Side-chain changes in a minibinder against a MarR-type helix-turn-helix protein

Target, a MarR-type domain-containing protein from Lactobacillaceae: MIDELRQIGTFSRRATASANHEFASQGLNNNRFQYLLRICERPGLFFDALAADMAVDRTTSFRAVQKLIAEGYVEKRPDAVNKKVRRLFPTEKATALYPTIHQFEAGVADRTIGSLTPGEQQLLAELLTKINAQL

Starting binder, 71 residues: PFESIEEARDALMAVVFFEERGGKYDLRDIRRAIEEGRPALARQEKRGADPSDVRVVASLLDQLAEMERRS

Predicted starting complex, target first:
Amino acid sequence: MIDELRQIGTFSRRATASANHEFASQGLNNNRFQYLLRICERPGLFFDALAADMAVDRTTSFRAVQKLIAEGYVEKRPDAVNKKVRRLFPTEKATALYPTIHQFEAGVADRTIGSLTPGEQQLLAELLTKINAQL
Amino acid sequence: PFESIEEARDALMAVVFFEERGGKYDLRDIRRAIEEGRPALARQEKRGADPSDVRVVASLLDQLAEMERRS
């Protein structure tokens, strides 16, 4: 059991390391590219929903989002109903870069998960869902 | 007054984080943060502070100014 937990961690770090390196010059290292992908895919996402989806504590996630705002990738807008709550939107800069980042991530998935048979991919998805539900 | 760009960044970030969690804005805290943060930004930029942190602090000050206008 400990070995499998360590292998999942190693895979996750290796799978994200190349993207963190590739996009570092654009300020998207330290997993900031992941926050940007989610904001581009769900424009208007609440900050708390983003932090929950990333499974990263709110303070760390807040710092990442503020960096994306400062670099011109993300805008905050007040919610139409509760003006104090902020919704996160991608800028033109972010949407222009999104296909490149998405293709890079898809390439990593194709080379790794894509090497499995369809049955193995389905089983992997089911097993990951089961074990993540325990956390 | 803030001794570094990082201190200013962290302090302003805490104010923005707190005020965006709902409830009523505390305009006194927002105004104080702006009044302390703008001179600190200018001072730290002149001292050659990390440009990335300068941009974050500038962005936080803009966000605080918007909060003040909307209150």
């Amino acid at each position: 059991m400990i070995d499998e937990l360590r292998q999942i961690g190693t895979f996750s770090r290796r799978a994200t390391a190349s993207a963190n390196h590739e996009f570092a010059s654009q300020g998207l290292n330290n997993n900031r590219f992941q926050y940007l992908l989610r904001i581009c895919e769900r424009p208007g996402l609440f900050f708390d929903a983003l932090a929950a989806d990333m499974a990263v504590d709110r303070t760390t996630s807040f710092r990442a989002v503020q960096k994306l705002i400062a670099e011109g990738y993300v805008e905050k807008r007040p919610d139409a109903v509760n003006k104090k709550v902020r919704r996160l939107f991608p800028t033109e800069k972010a949407t222009a870069l999104y296909p490149t980042i998405h293709q890079f991530e898809a390439g990593v998935a194709d080379r790794t998960i894509g090497s499995l048979t369809p049955g193995e991919q389905q089983l992997l998805a089911e097993l990951l869902t089961k074990i993540n539900a325990q956390l | 007054p803030f001794e570094s760009i990082e201190e200013a960044r962290d302090a302003l970030m805490a104010v923005v984080f707190f005020e965006e969690r709902g409830g009523k804005y505390d305009l006194r805290d927002i105004r104080r943060a702006i009044e302390e943060g703008r001179p600190a930004l200018a001072r730290q930029e002149k001292r050659g502070a990390d440009p990335s942190d300068v941009r974050v602090v500038a962005s936080l000050l803009d966000q605080l100014a918007e909060m003040e206008r909307r209150s």

The target site comprises a helical surface bearing Phe62, Arg63, Gln66, Lys67, Ala70 and Glu71, neighboring strands bearing Lys76 and Arg86, and a loop bearing Lys84. The binder meets it with helix 1, the following loop and helix 3. All structures and outcomes are inferred by a prediction model, not measured. Each design modifies the incumbent, the best binder so far. Changed residues belong to the binder, and their contact partners to the target.

Design 1 is Phe17→His + Ser52→Lys. Phe17, in helix 1, rests against target Arg58 and Phe62, while Ser52, in helix 3, hydrogen-bonds to Lys67. Per the model, the pair probably impairs recognition severely. No reliable complex emerges. Histidine may be too polar for this patch, or the new lysine may repel Lys67.

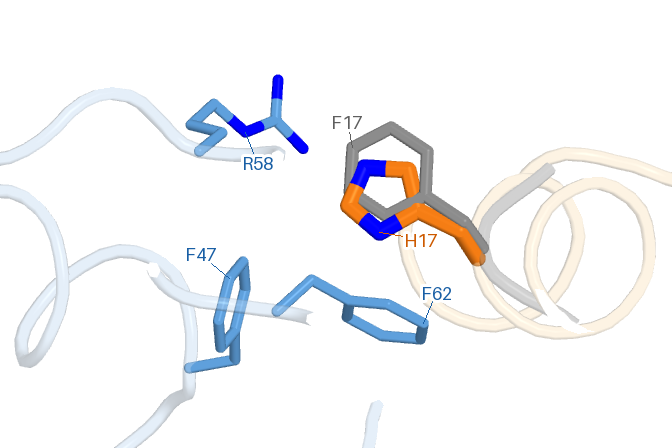
Phe17→His overlaid on the incumbent's pose near Phe47, Arg58 and Phe62, with the old side chain gray, the new orange and target residues blue. These views use one predicted model apiece and draw its polar contacts as dashes; only those that persist from model to model count as bonds in the text.

Design 2, Ser59→Gln + Gln63→Tyr, alters helix 3, where Ser59 lies against target Ala70 and Gln63 hydrogen-bonds to Gln66 and Lys76. Under these changes, the interface is predicted to become much weaker. The model cannot place the binder confidently. Both replacements are larger, suggesting crowding or disrupted hydrogen bonds.

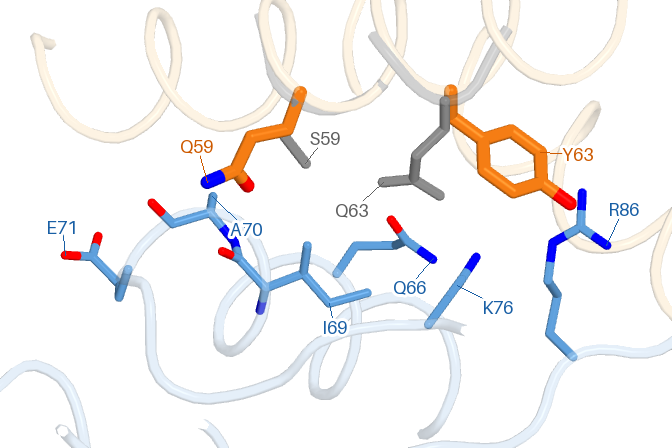
Ser59→Gln + Gln63→Tyr overlaid on the incumbent's pose near Gln66, Ala70 and Lys76.

Design 3, Arg55→Tyr + Ser59→Leu, replaces helix 3's salt bridge to target Glu71 and its serine contact with Ala70. With both in place, predicted binding is far weaker than the incumbent's. Docking is uncertain. Tyrosine cannot supply the positive charge, and position 59 may have little spare room.

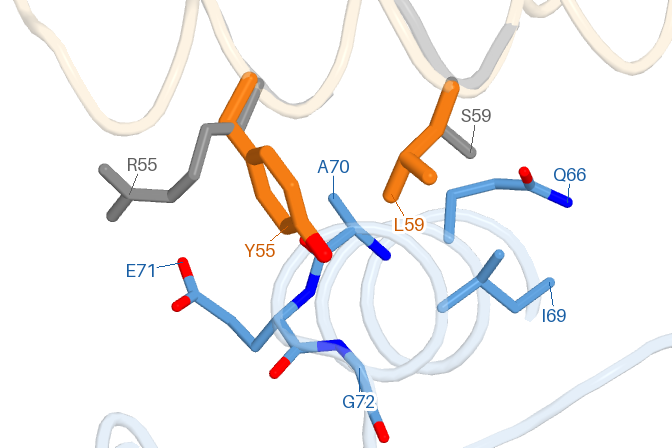
Arg55→Tyr + Ser59→Leu overlaid on the incumbent's pose near Ala70 and Glu71.

Design 4 is Arg55→Phe + Val56→Met. Arg55 pairs with target Glu71, and its neighbor Val56 nestles against Lys67 and Ala70. The model indicates that recognition probably suffers greatly. No dependable arrangement appears. Loss of the salt bridge is a plausible cause shared with design 3, though neither isolates it.

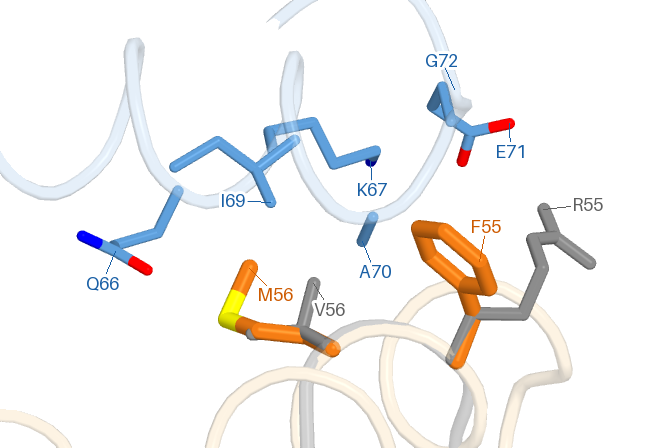
Arg55→Phe + Val56→Met overlaid on the incumbent's pose near Lys67, Ala70 and Glu71.

Design 5 is Phe17→Met + Gly22→Gln. Phe17 contacts target Arg58 and Phe62, and loop residue Gly22 grazes Lys84. Under this pair, the modelled interface becomes stronger, and the design becomes the incumbent. Met17 keeps the Phe62 contact, while Gln22 has no consistent partner. Binder Lys24 and Tyr25 gain hydrogen bonds involving Lys84, although Glu20 loses its salt bridge to Arg86. Flexible methionine may let the loop settle differently, but either change could be responsible.

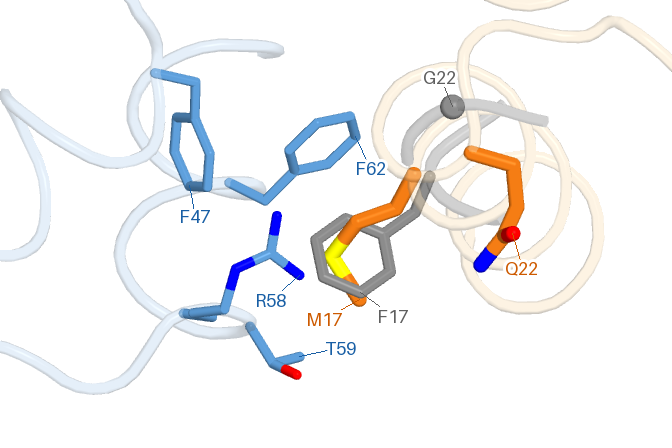
Phe17→Met + Gly22→Gln, with target Phe47, Arg58, Thr59 and Phe62.

Design 6, Glu19→Asp + Glu20→Tyr, alters the end of helix 1. Glu19 has no regular partner, whereas Glu20 forms a salt bridge with target Lys76. With these changes, computed binding falls far below the incumbent's. The binder's placement is unresolved. In this sequence, losing the Lys76 pairing may go uncompensated.

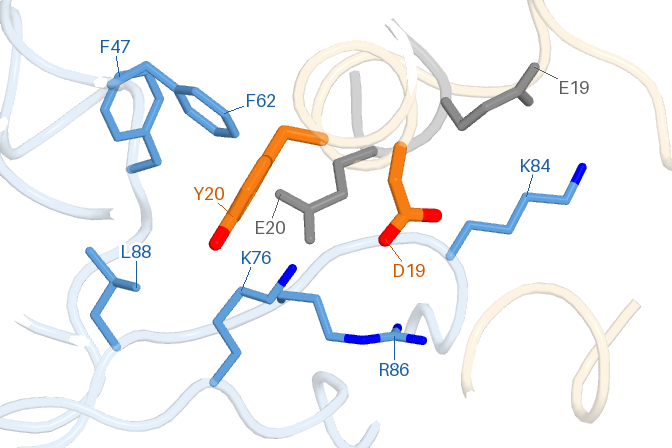
Glu19→Asp + Glu20→Tyr, with target Phe62, Lys76, Lys84 and Arg86.

Design 7 is Met13→Ile + Arg21→Gln + Gln22→Gly. In helix 1, Met13 touches target Phe62, Arg63 and Gln66, and Arg21 lies against the similarly charged Arg58; Gln22 lacks a partner. Per the model, the trio probably enhances recognition, and it is carried forward. Ile13 retains Phe62 and Arg63, Gln21 only brushes Arg58, and the restored Gly22 skims the target loop. Met17 now reaches Arg58 and Thr59, and Glu20 regains its Arg86 salt bridge. Relief of charge repulsion is a likely contributor, although no change is tested alone.

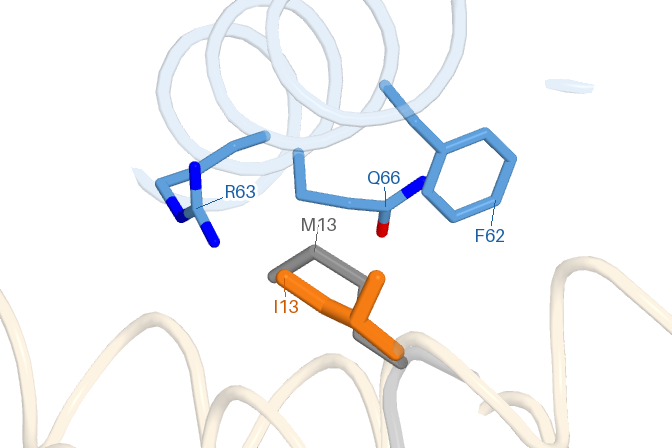
Met13→Ile, with target Phe62, Arg63 and Gln66.

Design 8 is Glu19→Asn + Glu20→Phe. Glu19 now forms a salt bridge with target Lys84, and Glu20 with Lys76 and Arg86. Under these changes, the interface is expected to weaken sharply. Phe20 fits among Phe47, Phe62, Lys76, Arg86 and Leu88, but Asn19 makes only glancing contacts, and binder Gly23 loses its backbone hydrogen bond to Lys84. The added packing apparently cannot offset removing both acids from this basic patch.

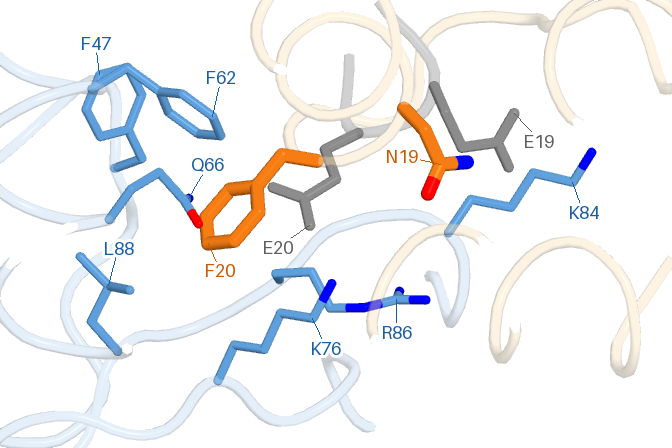
Glu19→Asn + Glu20→Phe, with target Phe47, Phe62, Lys76, Arg86 and Leu88.

Design 9 is Gly23→Leu + Val56→Met. Gly23's backbone hydrogen-bonds to target Lys84, and Val56 contacts Lys67 and Ala70. With both in place, predicted binding is weaker than the incumbent's. Met56 additionally reaches Gln66, but Leu23 loses the hydrogen bond. The loop may need glycine's conformational freedom, though methionine may also be a poorer fit.

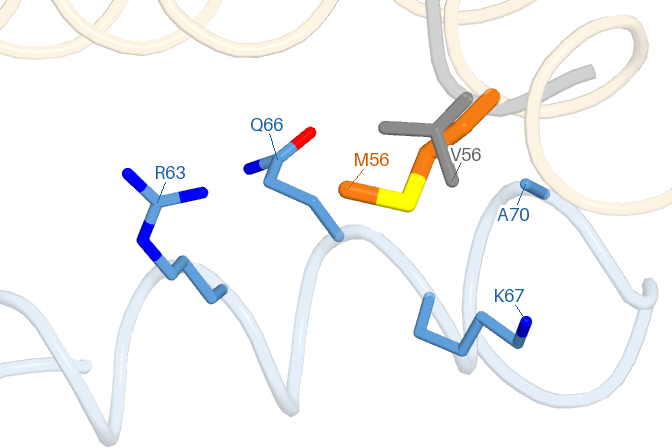
Val56→Met, with target Arg63, Gln66, Lys67 and Ala70.

Design 10 is Glu20→Asp + Asp53→Glu. Glu20 bridges target Lys76 and Arg86, while Asp53, in helix 3, scarcely reaches Lys67. According to the model, recognition is probably impaired. Glu53 gains a salt bridge to Lys67, and Asp20 keeps the one to Lys76 but trades its Arg86 charge pairing for a backbone hydrogen bond. The shorter acid may shift helix 1, since contacts from Met17 and Gly23 also disappear.

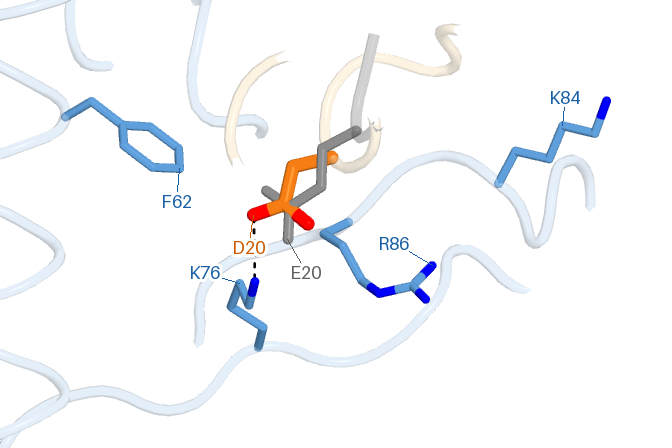
Glu20→Asp, with target Phe62, Lys76, Lys84 and Arg86.

Design 11 is Ile13→Val + Glu19→Val + Glu20→Thr. Ile13 sits against target Phe62 and Arg63, and the glutamates pair with Lys84, Lys76 and Arg86. Under these changes, the predicted interface becomes far weaker. No credible docking results. Both acids are again gone, and β-branched replacements may also destabilize the helix end.

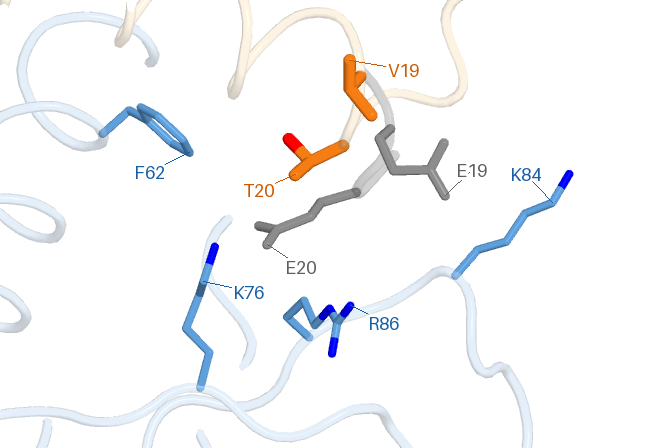
Glu19→Val + Glu20→Thr, with target Phe62, Lys76, Lys84 and Arg86.

Design 12 is Glu20→Thr + Gln21→Val + Ser52→His. Glu20 pairs with target Lys76 and Arg86, Gln21 grazes Arg58, and Ser52 grazes Lys67 and Glu71. With all three in place, modelled binding is much weaker than the incumbent's. The complex is poorly defined. Thr20, lacking both charge and reach, is the likeliest cause.

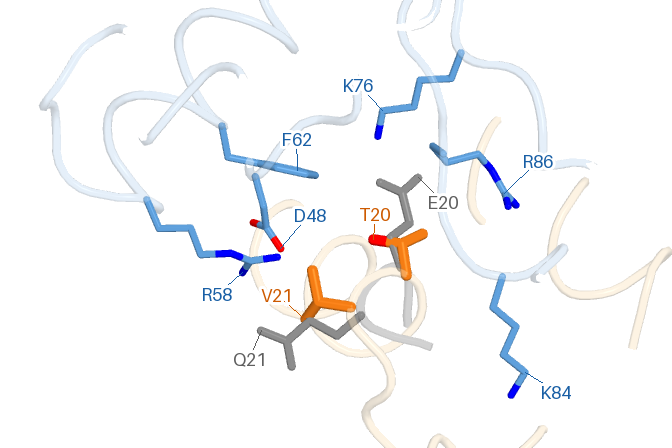
Glu20→Thr + Gln21→Val overlaid on the incumbent's pose near Arg58, Lys76 and Arg86.

Design 13, Gln21→Val + Tyr25→His, replaces residues in marginal contact with target Arg58 and Lys84, respectively. Per the model, the pair probably reduces recognition. Val21 lies more closely against Arg58, and His25, in the loop, remains peripheral. These contacts do not explain the decline.

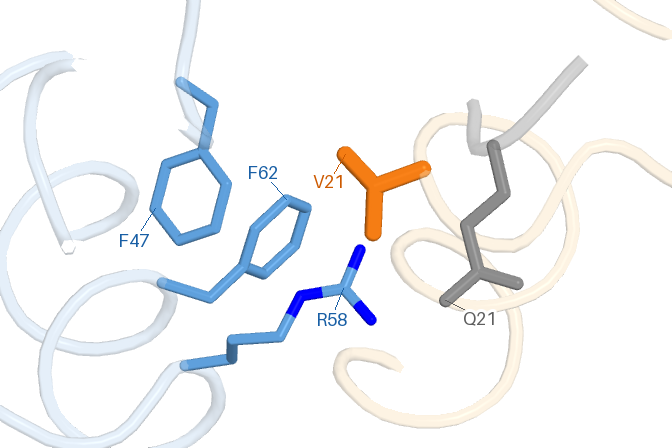
Gln21→Val, with target Phe47, Arg58 and Phe62.

Design 14, Glu20→Met + Gly23→Tyr, replaces the acid bridging target Lys76 and Arg86 and the glycine bonded to Lys84. Under this pair, the computed interface weakens greatly. Met20 contacts Phe47, Phe62, Lys76 and Leu88, and binder Glu19 takes over both salt bridges, but Tyr23 finds no stable partner. Losing the loop glycine may again be costly, and methionine offers no polar group.

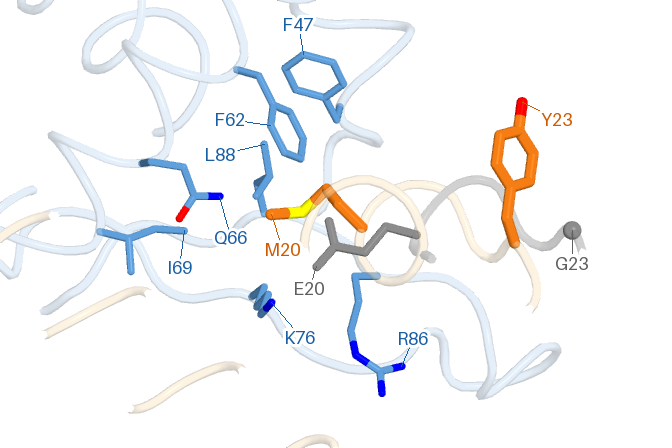
Glu20→Met + Gly23→Tyr, with target Phe47, Phe62, Lys76, Arg86 and Leu88.

Design 15 is Glu19→Leu + Ser52→Thr. Glu19 pairs with target Lys84, and Ser52 lightly touches Lys67 and Glu71. With these changes, expected binding is weaker than the incumbent's. Leu19 merely brushes Lys84, Thr52 brushes Glu71, and binder Ser59 leaves Ala70. The missing negative charge at position 19 plausibly contributes.

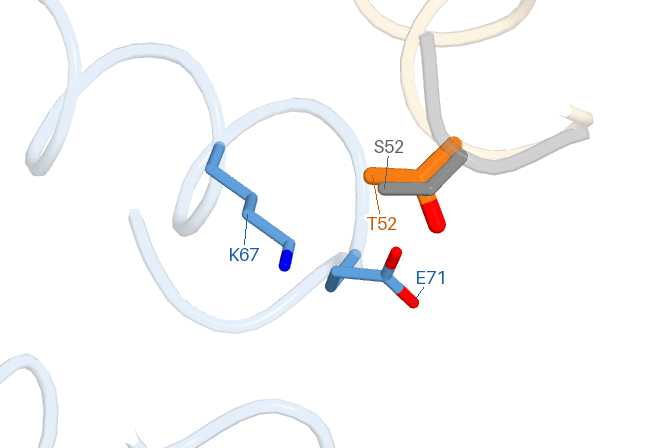
Ser52→Thr, with target Lys67 and Glu71.

Design 16 is Met17→Gln + Gly22→Ser. Met17 lies across target Arg58, Thr59 and Phe62, and Gly22 skims Asn82, Lys84 and Val85. The model suggests a severe loss of recognition. It settles on no clear binding mode. Since position 22 previously tolerated glutamine, suspicion falls on a polar residue facing Phe62, as in design 1.

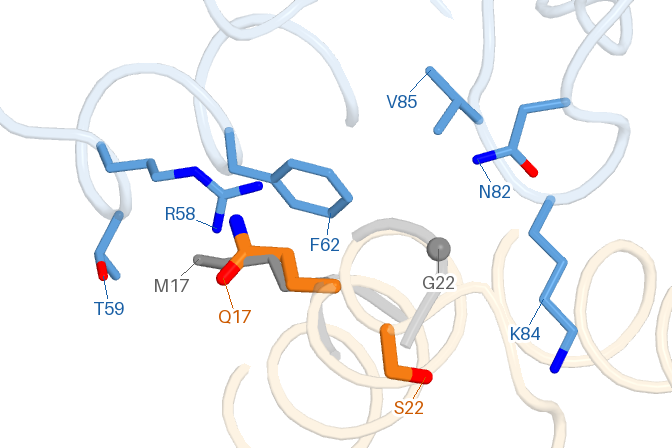
Met17→Gln + Gly22→Ser overlaid on the incumbent's pose near Arg58, Phe62 and Lys84.

Design 17, Glu19→Pro + Gln63→Leu, replaces the salt bridge to target Lys84 and the hydrogen bonds to Gln66 and Lys76. Under these changes, the interface is predicted to become far weaker. No trustworthy complex is obtained. Proline may distort helix 1, and leucine's side chain cannot hydrogen-bond.

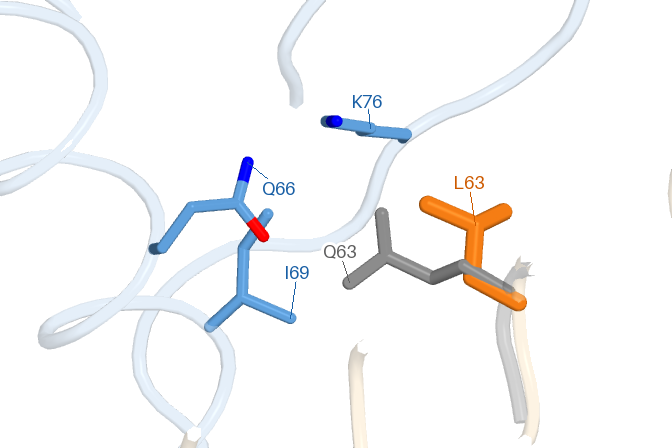
Gln63→Leu overlaid on the incumbent's pose near Gln66, Ile69 and Lys76.

Design 18 applies Glu19→Asp + Glu20→Tyr to the present incumbent, where Glu19 pairs with target Lys84 and Glu20 with Lys76 and Arg86. With both in place, predicted binding is stronger, and the changes are kept. Asp19 assumes the salt bridges to Lys76 and Arg86. Tyr20 lodges among Phe47, Phe62, Ile69, Lys76, Arg86 and Leu88, hydrogen-bonding to Gln66 and, backbone to backbone, to Arg86. Gly22 replaces Gly23 in bonding to Lys84, and binder Glu66 pairs with Lys76. Unlike design 8, this pair supplies both an acid and a ring hydroxyl, which may explain the gain. The same pair fared far worse in design 6, so its benefit appears to depend on Ile13, Gln21 or Gly22.

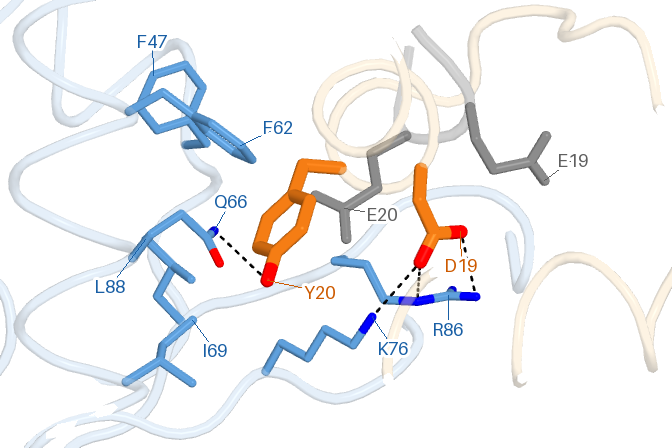
Glu19→Asp + Glu20→Tyr, with target Phe47, Phe62, Gln66, Lys76, Arg86 and Leu88.

Design 18 is the overall best, with a confidently modelled interface and much stronger predicted binding than the start. It carries Met13→Ile + Phe17→Met + Glu19→Asp + Glu20→Tyr + Arg21→Gln.

Final binder: PFESIEEARDALIAVVMFDYQGGKYDLRDIRRAIEEGRPALARQEKRGADPSDVRVVASLLDQLAEMERRS

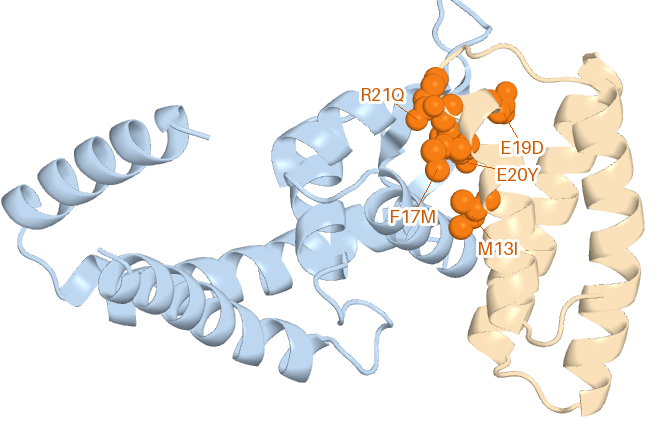
The final complex, with the target pale blue, the binder pale orange and side chains that differ from the start as orange spheres.

For this target, the predictions favor nonpolar side chains at binder positions 13, 16 and 17 around target Phe62, and an acid at 19 or 20 facing Lys76 and Arg86. The best arrangement has Asp19 supplying that charge and Tyr20 filling the adjacent pocket, together with Ile13, a neutral Gln21 beside Arg58, and glycines at 22 and 23. In helix 3, they favor retaining Arg55 opposite Glu71, compact residues at 52, 56 and 59, and Gln63 for hydrogen bonds to Gln66 and Lys76. They disfavor polar residues at 17, bulk at 23 or 59, and removal of the acid at 19. Because every design combines changes, these single-position preferences remain inferences.